# Mutating a nanobody against an HTH araC/xylS-type protein

The target was an HTH araC/xylS-type domain-containing protein from an unclassified Vulcanococcus.

Target sequence: MDGNTITALQAKADLAAIRHTIHQRRFEWLTPESLCAGLRIPRSRAEAILAELAGTCLQEEIWSIKASVLYTTIADDPGADLELLLRQVGFDSVFQACSIFRHCYGMTPMRFRVQCQRVWRQSLAA

Starting nanobody, numbered sequentially rather than by an antibody scheme: DVQLVESGGGSVQAGGSLRLSCAASGRTGSIFVVAWFRQAPGKEREFVVAITWSGASTSYADSVKGRFTISVDNAKDTVYLQMNSLKPEDTAVYYCAANGLGFRGEIFMNYWGLGTQVTVSS

A model of the two together, with the target as the first chain:
Amino acid sequence: MDGNTITALQAKADLAAIRHTIHQRRFEWLTPESLCAGLRIPRSRAEAILAELAGTCLQEEIWSIKASVLYTTIADDPGADLELLLRQVGFDSVFQACSIFRHCYGMTPMRFRVQCQRVWRQSLAA
Amino acid sequence: DVQLVESGGGSVQAGGSLRLSCAASGRTGSIFVVAWFRQAPGKEREFVVAITWSGASTSYADSVKGRFTISVDNAKDTVYLQMNSLKPEDTAVYYCAANGLGFRGEIFMNYWGLGTQVTVSS
């Protein structure tokens, strides 16, 4: 492998580490600063990797991964206490969580839960 | 779109076991729930069991609870229905069905397999 290929592999490995770490710490108050403090990756490098490889920034990546955790959790258990879940995922507020989720999925977490419950009920009926 | 193919049906004596498979292909990433239904001759189709594609939630009809077990193998995009302690009343064509949710929450139409015959003799 040439030097550009080794550098590209390292960048992909760093991206995977960033995403894995965000997912592992998904229930914490997590900022680009606190994430990078826990990683051996300077913030400027992490931001460059995300911009180049994923077309995003650290803050948006954190929000996106947290929103995906909400999505999966609601889909798996539509009866879960949604207000508790929104707080546990570590957004700044319930309002922010709803705004980010709507940005990612086109509806609020509350409406998404209703959709999941509807599809579940339909699946039990002939 | 999504195609469902059932297999594993056949004839067995009462008290026996069969394992049905529902293999999904196509846009399987959109699948949210898979269910089994059955229809005996001259009867309305009835619900048997449902499972979320993740495997996290299940619901069994009272008539099969404790005897049937549903599972998902996401690596093979296949749902299994293990049927134990079979009774003549379980004789039917078994259908799998899937309902989906798109990335933006759109609901996809019901997808159905063609069914597989299960016959349980006294």
């Amino acid at each position: 492998m040439d030097g550009n290929t080794i550098t590209a592999l390292q960048a992909k490995a760093d991206l995977a580490a960033i995403r894995h770490t965000i997912h592992q710490r998904r229930f914490e108050w997590l900022t680009p600063e606190s994430l990078c403090a826990g990683l051996r990756i300077p913030r400027s490098r992490a931001e460059a990797i995300l911009a180049e490889l994923a077309g995003t920034c650290l803050q948006e990546e954190i929000w996106s991964i947290k929103a995906s955790v909400l999505y999966t959790t609601i889909a798996d258990d539509p009866g879960a206490d949604l207000e508790l879940l929104l707080r546990q995922v570590g957004f700044d507020s319930v309002f922010q969580a709803c705004s980010i989720f709507r940005h990612c999925y086109g509806m609020t977490p509350m409406r998404f839960r209703v959709q999941c419950q509807r599809v579940w009920r339909q699946s039990l009926a002939a | 779109d999504v195609q469902l193919v059932e297999s594993g049906g056949g004839s067995v004596q009462a008290g026996g076991s069969l394992r049905l498979s529902c293999a999904a292909s196509g846009r399987t990433g959109s699948i949210f729930v898979v269910a089994w239904f059955r229809q005996a001759p001259g009867k309305e189709r009835e619900f048997v069991v449902a499972i979320t594609w993740s495997g996290a939630s299940t619901s069994y009809a009272d008539s099969v609870k404790g005897r049937f077990t549903i599972s998902v193998d996401n690596a093979k995009d296949t749902v299994y229905l293990q049927m134990n302690s079979l009774k003549p009343e379980d004789t039917a064509v078994y259908y799998c069905a899937a309902n989906g949710l798109g990335f933006r929450g759109e609901i996809f139409m019901n997808y159905w397999g063609l069914g597989t015959q299960v016959t349980v003799s006294s």

All structures described here, and all gains, losses and neutral effects, were computed rather than measured.

## 1. F32M, I107G, M109S

The modeled complex suggested that F32M, I107G and M109S together tightened binding, and this variant became the working design. In CDR1, Met32 kept the phenylalanine's contacts with target Ala75, Cys116 and Val119 and also reached Phe112, plausibly through its flexibility. In CDR3, Gly107 gave up packing against target Gln115 and Val119, while position 109 made no lasting contact before or after.

Nearby, binder Glu106 gained a salt bridge to target Arg111, and binder Asn99 and Leu101 settled against target Ser123 and Gln115, respectively. CDR3 may have reseated itself, but no single mutation could be credited.

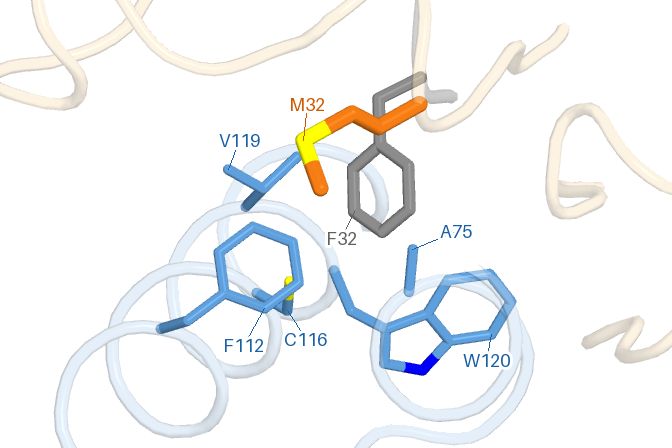
F32M beside target Ala75, Phe112, Cys116 and Val119, with the old side chain gray, the new one orange and target residues blue. Dashes in these pictures mark polar contacts in a single prediction; some don't hold up in repeat predictions, and the text doesn't count them.

## 2. N99Y

When N99Y was introduced, predicted binding was greatly weakened, and the mutation was dropped. Asn99 in CDR3 had lain against target Ser123 and hydrogen-bonded to it. The variant could not be placed reliably, perhaps because a phenol ring was too large for a site that suited a small amide.

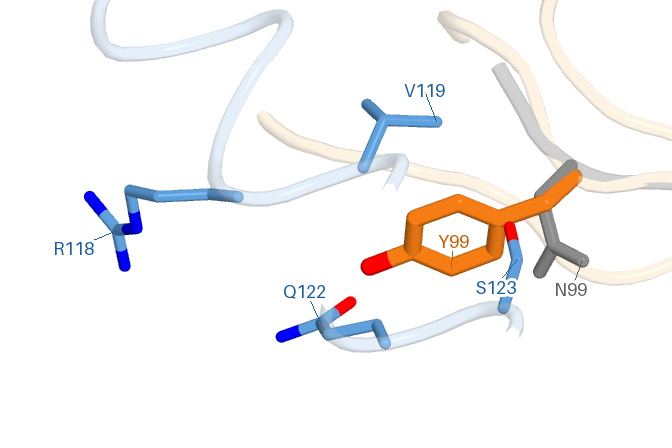
N99Y, overlaid on the earlier pose, near target Gln122 and Ser123.

## 3. V33P, A50S, N99H, E106K

With V33P, A50S, N99H and E106K, the binder was predicted to hold far more loosely, and none was kept. Binder Val33 and Ala50 had packed against target Trp120, Asn99 had bonded to target Ser123, and Glu106 had paired with target Arg111. No dependable complex emerged. Placing lysine near arginine was one plausible cost, and constraining CDR1 with proline another.

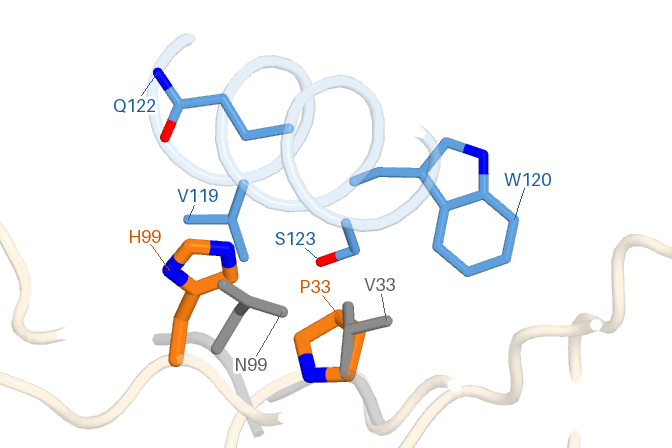
V33P and N99H, overlaid on the earlier pose, near target Trp120 and Ser123.

## 4. S57G

Modeling suggested that S57G alone loosened binding sharply, so the working design stood. Ser57 in CDR2 had hydrogen-bonded to the backbone of target Asp76. Glycine removed the hydroxyl and freed the main chain, which in this sequence context may explain why the binder's placement became uncertain.

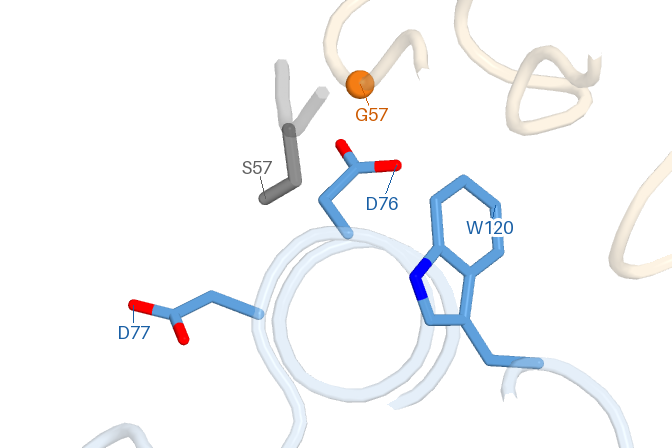
S57G near target Asp76, Asp77 and Trp120.

## 5. S57N, G100R, E106D, F108L

Introducing S57N, G100R, E106D and F108L greatly weakened predicted binding, and the set was discarded. It altered the binder's polar links to target Asp76 and Arg111, along with the CDR3 ring that lay across target Arg118, Val119 and Gln122. It also put a long, charged side chain where Gly100 had grazed target Val119. Without a trustworthy structure, these effects could not be separated.

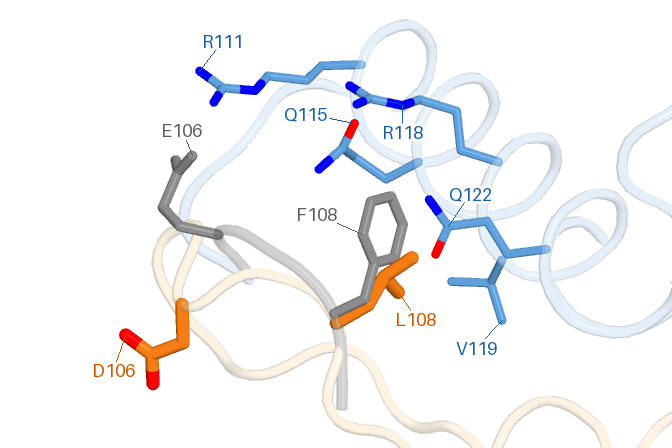
F108L and E106D, overlaid on the earlier pose, near target Arg111, Arg118, Val119 and Gln122.

## 6. G105S

With G105S, the binder was predicted to bind about as well as the working design, which kept its glycine. The backbone of Gly105 in CDR3 had hydrogen-bonded to target Gln115, whereas serine rested against target Met107. One interaction apparently made up for the other.

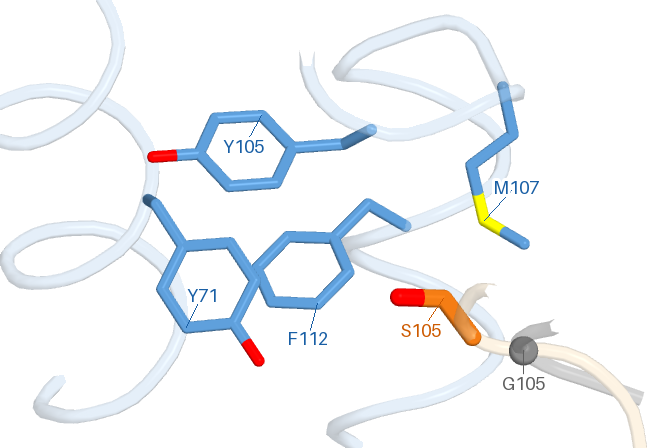
G105S near target Tyr71, Tyr105, Met107 and Phe112.

## 7. F108M

The model indicated that F108M loosened binding greatly, and it was not adopted. Binder Phe108 had covered target Arg118, Val119 and Gln122, but the variant found no convincing position. Methionine offered neither a broad, rigid face nor a good hydrogen-bonding group, so hydrophobicity alone seemed insufficient on this partly polar surface.

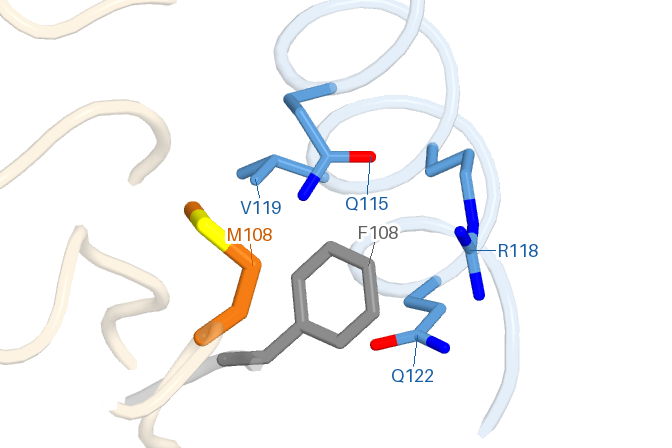
F108M, overlaid on the earlier pose, near target Arg118, Val119 and Gln122.

## 8. A50S, S54G, F108I

When A50S, S54G and F108I were introduced, predicted binding fell steeply, and all were set aside. Gly54 lacked the hydroxyl that had bonded to target Asp76, Ser50 brought polarity beside target Trp120, and Ile108 replaced the ring over target Val119. Any of these could have contributed, since the resulting complex was too uncertain to interpret.

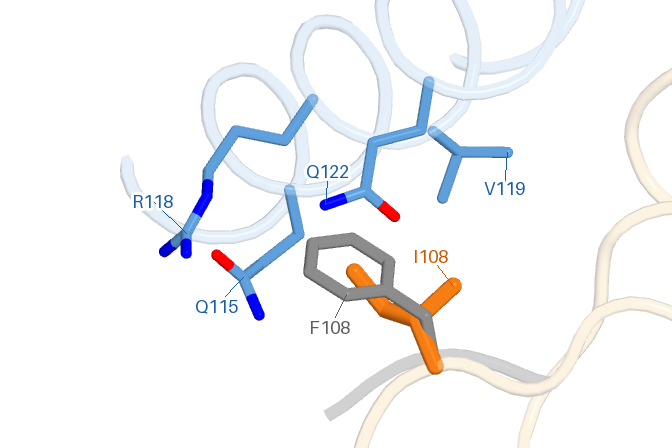
F108I, overlaid on the earlier pose, near target Arg118, Val119 and Gln122.

## 9. S54Q

With S54Q, the binder was expected to bind far more loosely, so serine stayed. Ser54 in CDR2 had hydrogen-bonded to target Asp76. Glutamine can also donate a hydrogen bond, but its greater reach may have misplaced the donor. No reliable structure was available to confirm this.

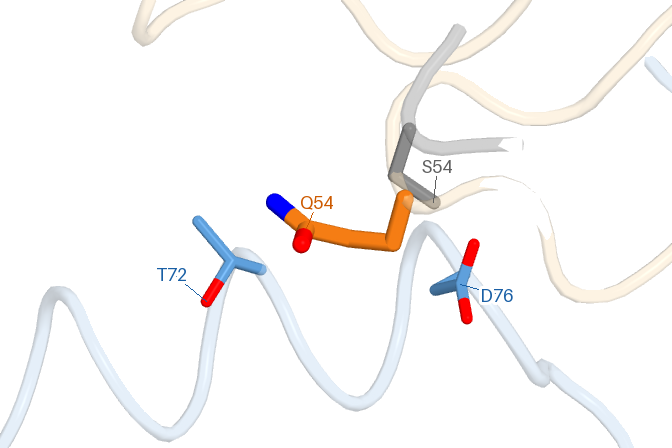
S54Q near target Thr72 and Asp76.

## 10. G100A

Modeling suggested that G100A loosened binding severely, and it was rejected. Gly100 in CDR3 had only brushed target Val119, so its contacts did not explain why the variant lacked a settled placement. There may have been no room for a methyl group, or the loop may have needed backbone angles that favor glycine.

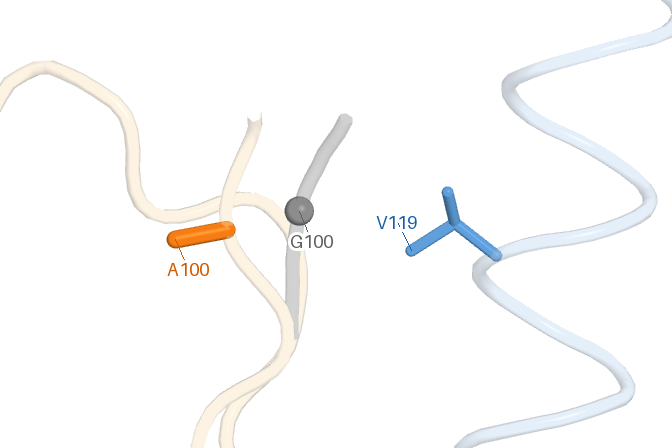
G100A, overlaid on the earlier pose, beside target Val119.

## 11. A56L, S57G, L101I, F108T

When A56L, S57G, L101I and F108T were introduced, predicted binding improved, and all entered the working design. Thr108 still packed against target Arg118 and Val119 and now hydrogen-bonded to Gln122, which binder Asn99 also engaged. Ile101 retained target Phe112 and Gln115 but left Val119.

In CDR2, Leu56 and Gly57 only skimmed target Asp76, while Thr52 gained a hydrogen bond to it. Binder Ala50 and Ser59 drew away from target Trp120. The new polar bonds may have outweighed the lost packing, and the one from Thr52 may explain why S57G, costly alone, was tolerated here.

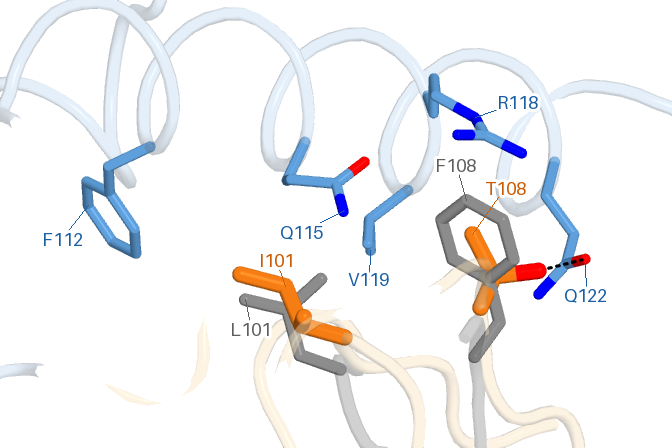
F108T and L101I near target Phe112, Gln115, Arg118, Val119 and Gln122.

## 12. M32S, T52S, S109M

With M32S, T52S and S109M, predicted binding was far looser, and the working design was unchanged. Ser32 was probably too small and polar for the patch around target Phe112 and Val119. Ser52 lacked the methyl of a threonine that had packed against target Asp76 and Trp120, and the backbone of binder Ser109 had by now bonded to target Gln122. No credible complex showed which change mattered most.

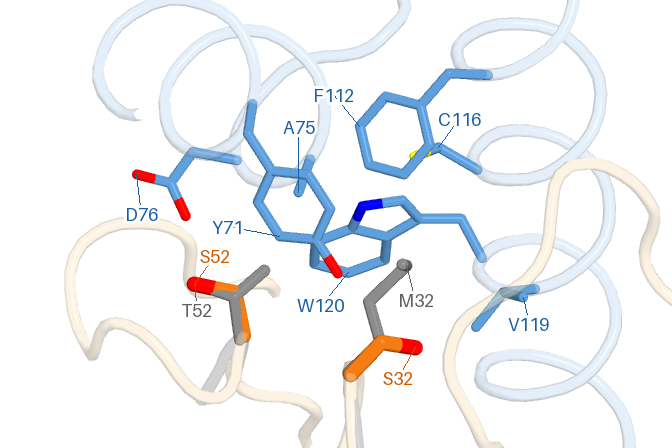
M32S and T52S, overlaid on the earlier pose, near target Asp76, Phe112, Val119 and Trp120.

## 13. I101V

The modeled complex suggested that I101V loosened binding, so isoleucine remained. The shorter CDR3 side chain kept target Gln115 but exchanged Phe112 for Val119, and binder Met32 lost target Phe112 as well. Covering that aromatic ring therefore appeared to be worth more than the replacement contact.

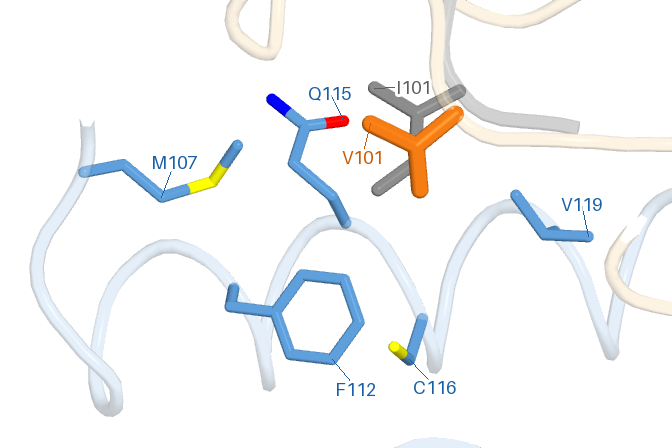
I101V near target Phe112, Gln115 and Val119.

## 14. M32L, I101L, S109M

Introducing M32L, I101L and S109M greatly weakened predicted binding, and none was retained. Leu32 exchanged target Ala75 and Cys116 for Tyr71, while Leu101 kept the partners of isoleucine. Met109 lost the backbone hydrogen bond to target Gln122, and binder Asn99 let go of that glutamine too. Disruption around Gln122 was a plausible cause, although no mutation was tested separately.

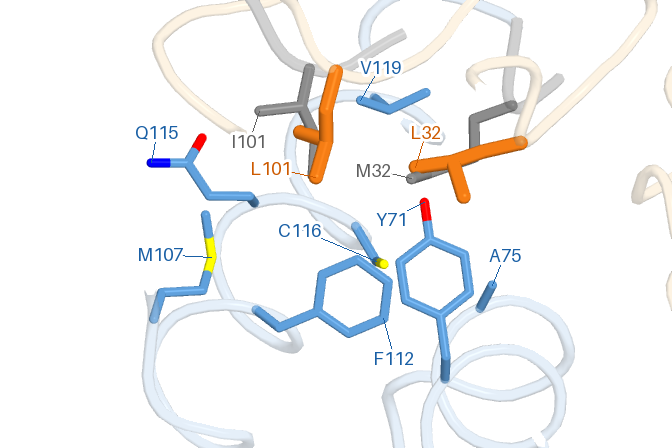
M32L and I101L near target Tyr71, Phe112, Gln115 and Val119.

## 15. T58K, N99E, G107T

With T58K, N99E and G107T, the binder was predicted to bind far more loosely and was discarded. Binder Thr58 and Gly107 had made only glancing contacts, whereas Asn99 had hydrogen-bonded to target Gln122 and Ser123. Suspicion thus fell on the longer, charged glutamate, though the variant's placement was too doubtful to settle the matter.

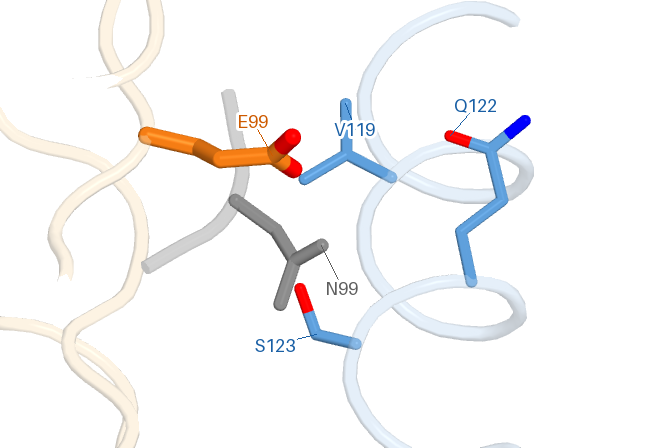
N99E near target Val119, Gln122 and Ser123.

## 16. N99L, E106H, T108Q

The model indicated that N99L, E106H and T108Q loosened binding greatly, and they were not carried forward. Leu99 could not reproduce the amide's hydrogen bonds, and Gln108 may have overshot target Gln122. Binder Glu106 had by then been only in slight contact with target Arg111. No well-defined complex emerged to distinguish these effects.

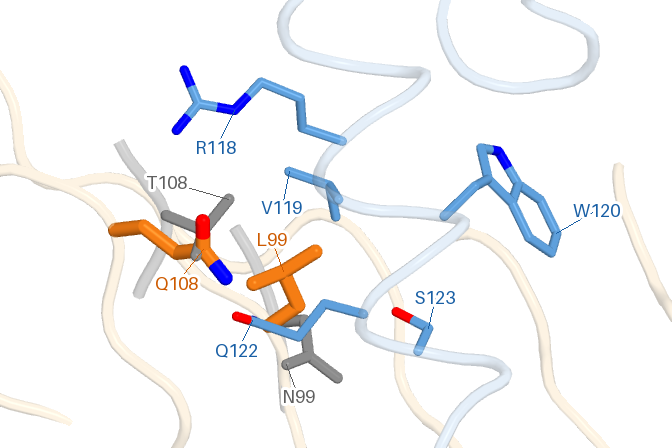
N99L and T108Q, overlaid on the earlier pose, near target Arg118, Gln122 and Ser123.

## 17. M32I

When M32I was introduced, predicted binding improved, and it joined the working design. Ile32 kept target Phe112 and Val119 and traded Ala75 and Cys116 for Tyr71, while the backbone of binder Gly107 gained a hydrogen bond to target Gln115. A stiffer, branched side chain may have steadied the neighboring loops. Leu32 had reached the same partners in step 14, so either finer shape or the accompanying mutations presumably made the difference.

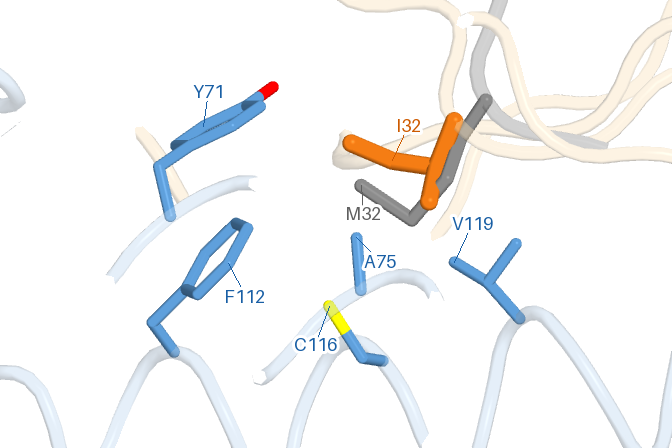
M32I near target Tyr71, Phe112 and Val119.

## 18. G100K

With G100K, the binder was predicted to hold far more loosely, and glycine was kept. Gly100 had still only grazed target Val119, yet the variant could not be positioned with confidence. As with alanine, crowding or backbone strain seemed likelier than a lost contact.

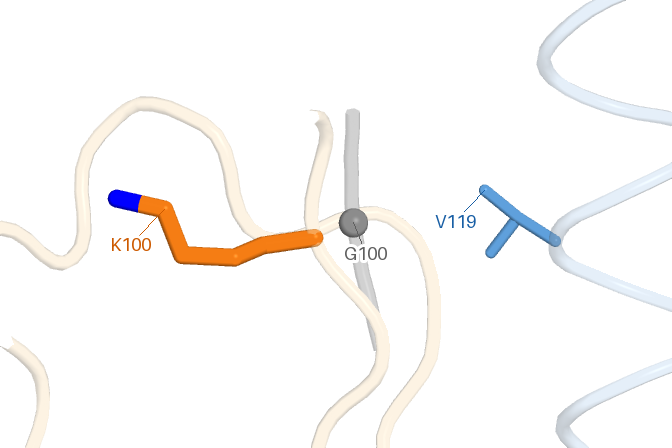
G100K, overlaid on the earlier pose, beside target Val119.

## What the predictions favored

The best design came from step 17 and differed from the start by F32I, A56L, S57G, L101I, I107G, F108T and M109S. Its predicted binding was far better than that of the starting nanobody, although its interface was modeled with only moderate confidence.

Final sequence: DVQLVESGGGSVQAGGSLRLSCAASGRTGSIIVVAWFRQAPGKEREFVVAITWSGLGTSYADSVKGRFTISVDNAKDTVYLQMNSLKPEDTAVYYCAANGIGFRGEGTSNYWGLGTQVTVSS

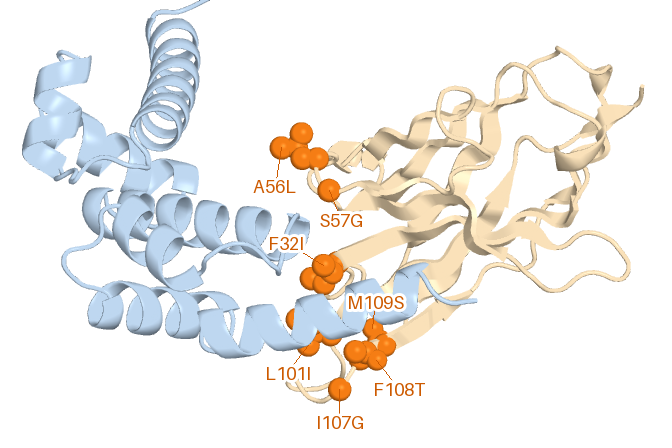
The final complex, with the target pale blue, the binder pale orange and side chains that differ from the start as orange spheres.

The predictions favored branched hydrophobic side chains around target Phe112, with isoleucine at binder positions 32 and 101. Binder Val33 covered target Val119, Trp120 and Ser123, while framework Phe37 and Phe47, never varied, lay against the target's C-terminal end.

Around this packing, they favored short polar groups: binder Thr52 and Ser54 for target Asp76, Asn99 for target Gln122 and Ser123, and Thr108, alongside its companion mutations, for target Gln122. Binder Glu106 paired with target Arg111, and small residues at 105, 107 and 109 supplied backbone hydrogen bonds.

The predictions argued against replacing binder Gly100 or Asn99, lengthening Ser54 or shortening Ile101. Every variant with a purely nonpolar, nonaromatic residue at 108, or with methionine restored at 109, also fared poorly, though mostly amid other mutations. Glycine at 57 was favored only in a combination where Thr52 supplied another hydrogen bond to target Asp76.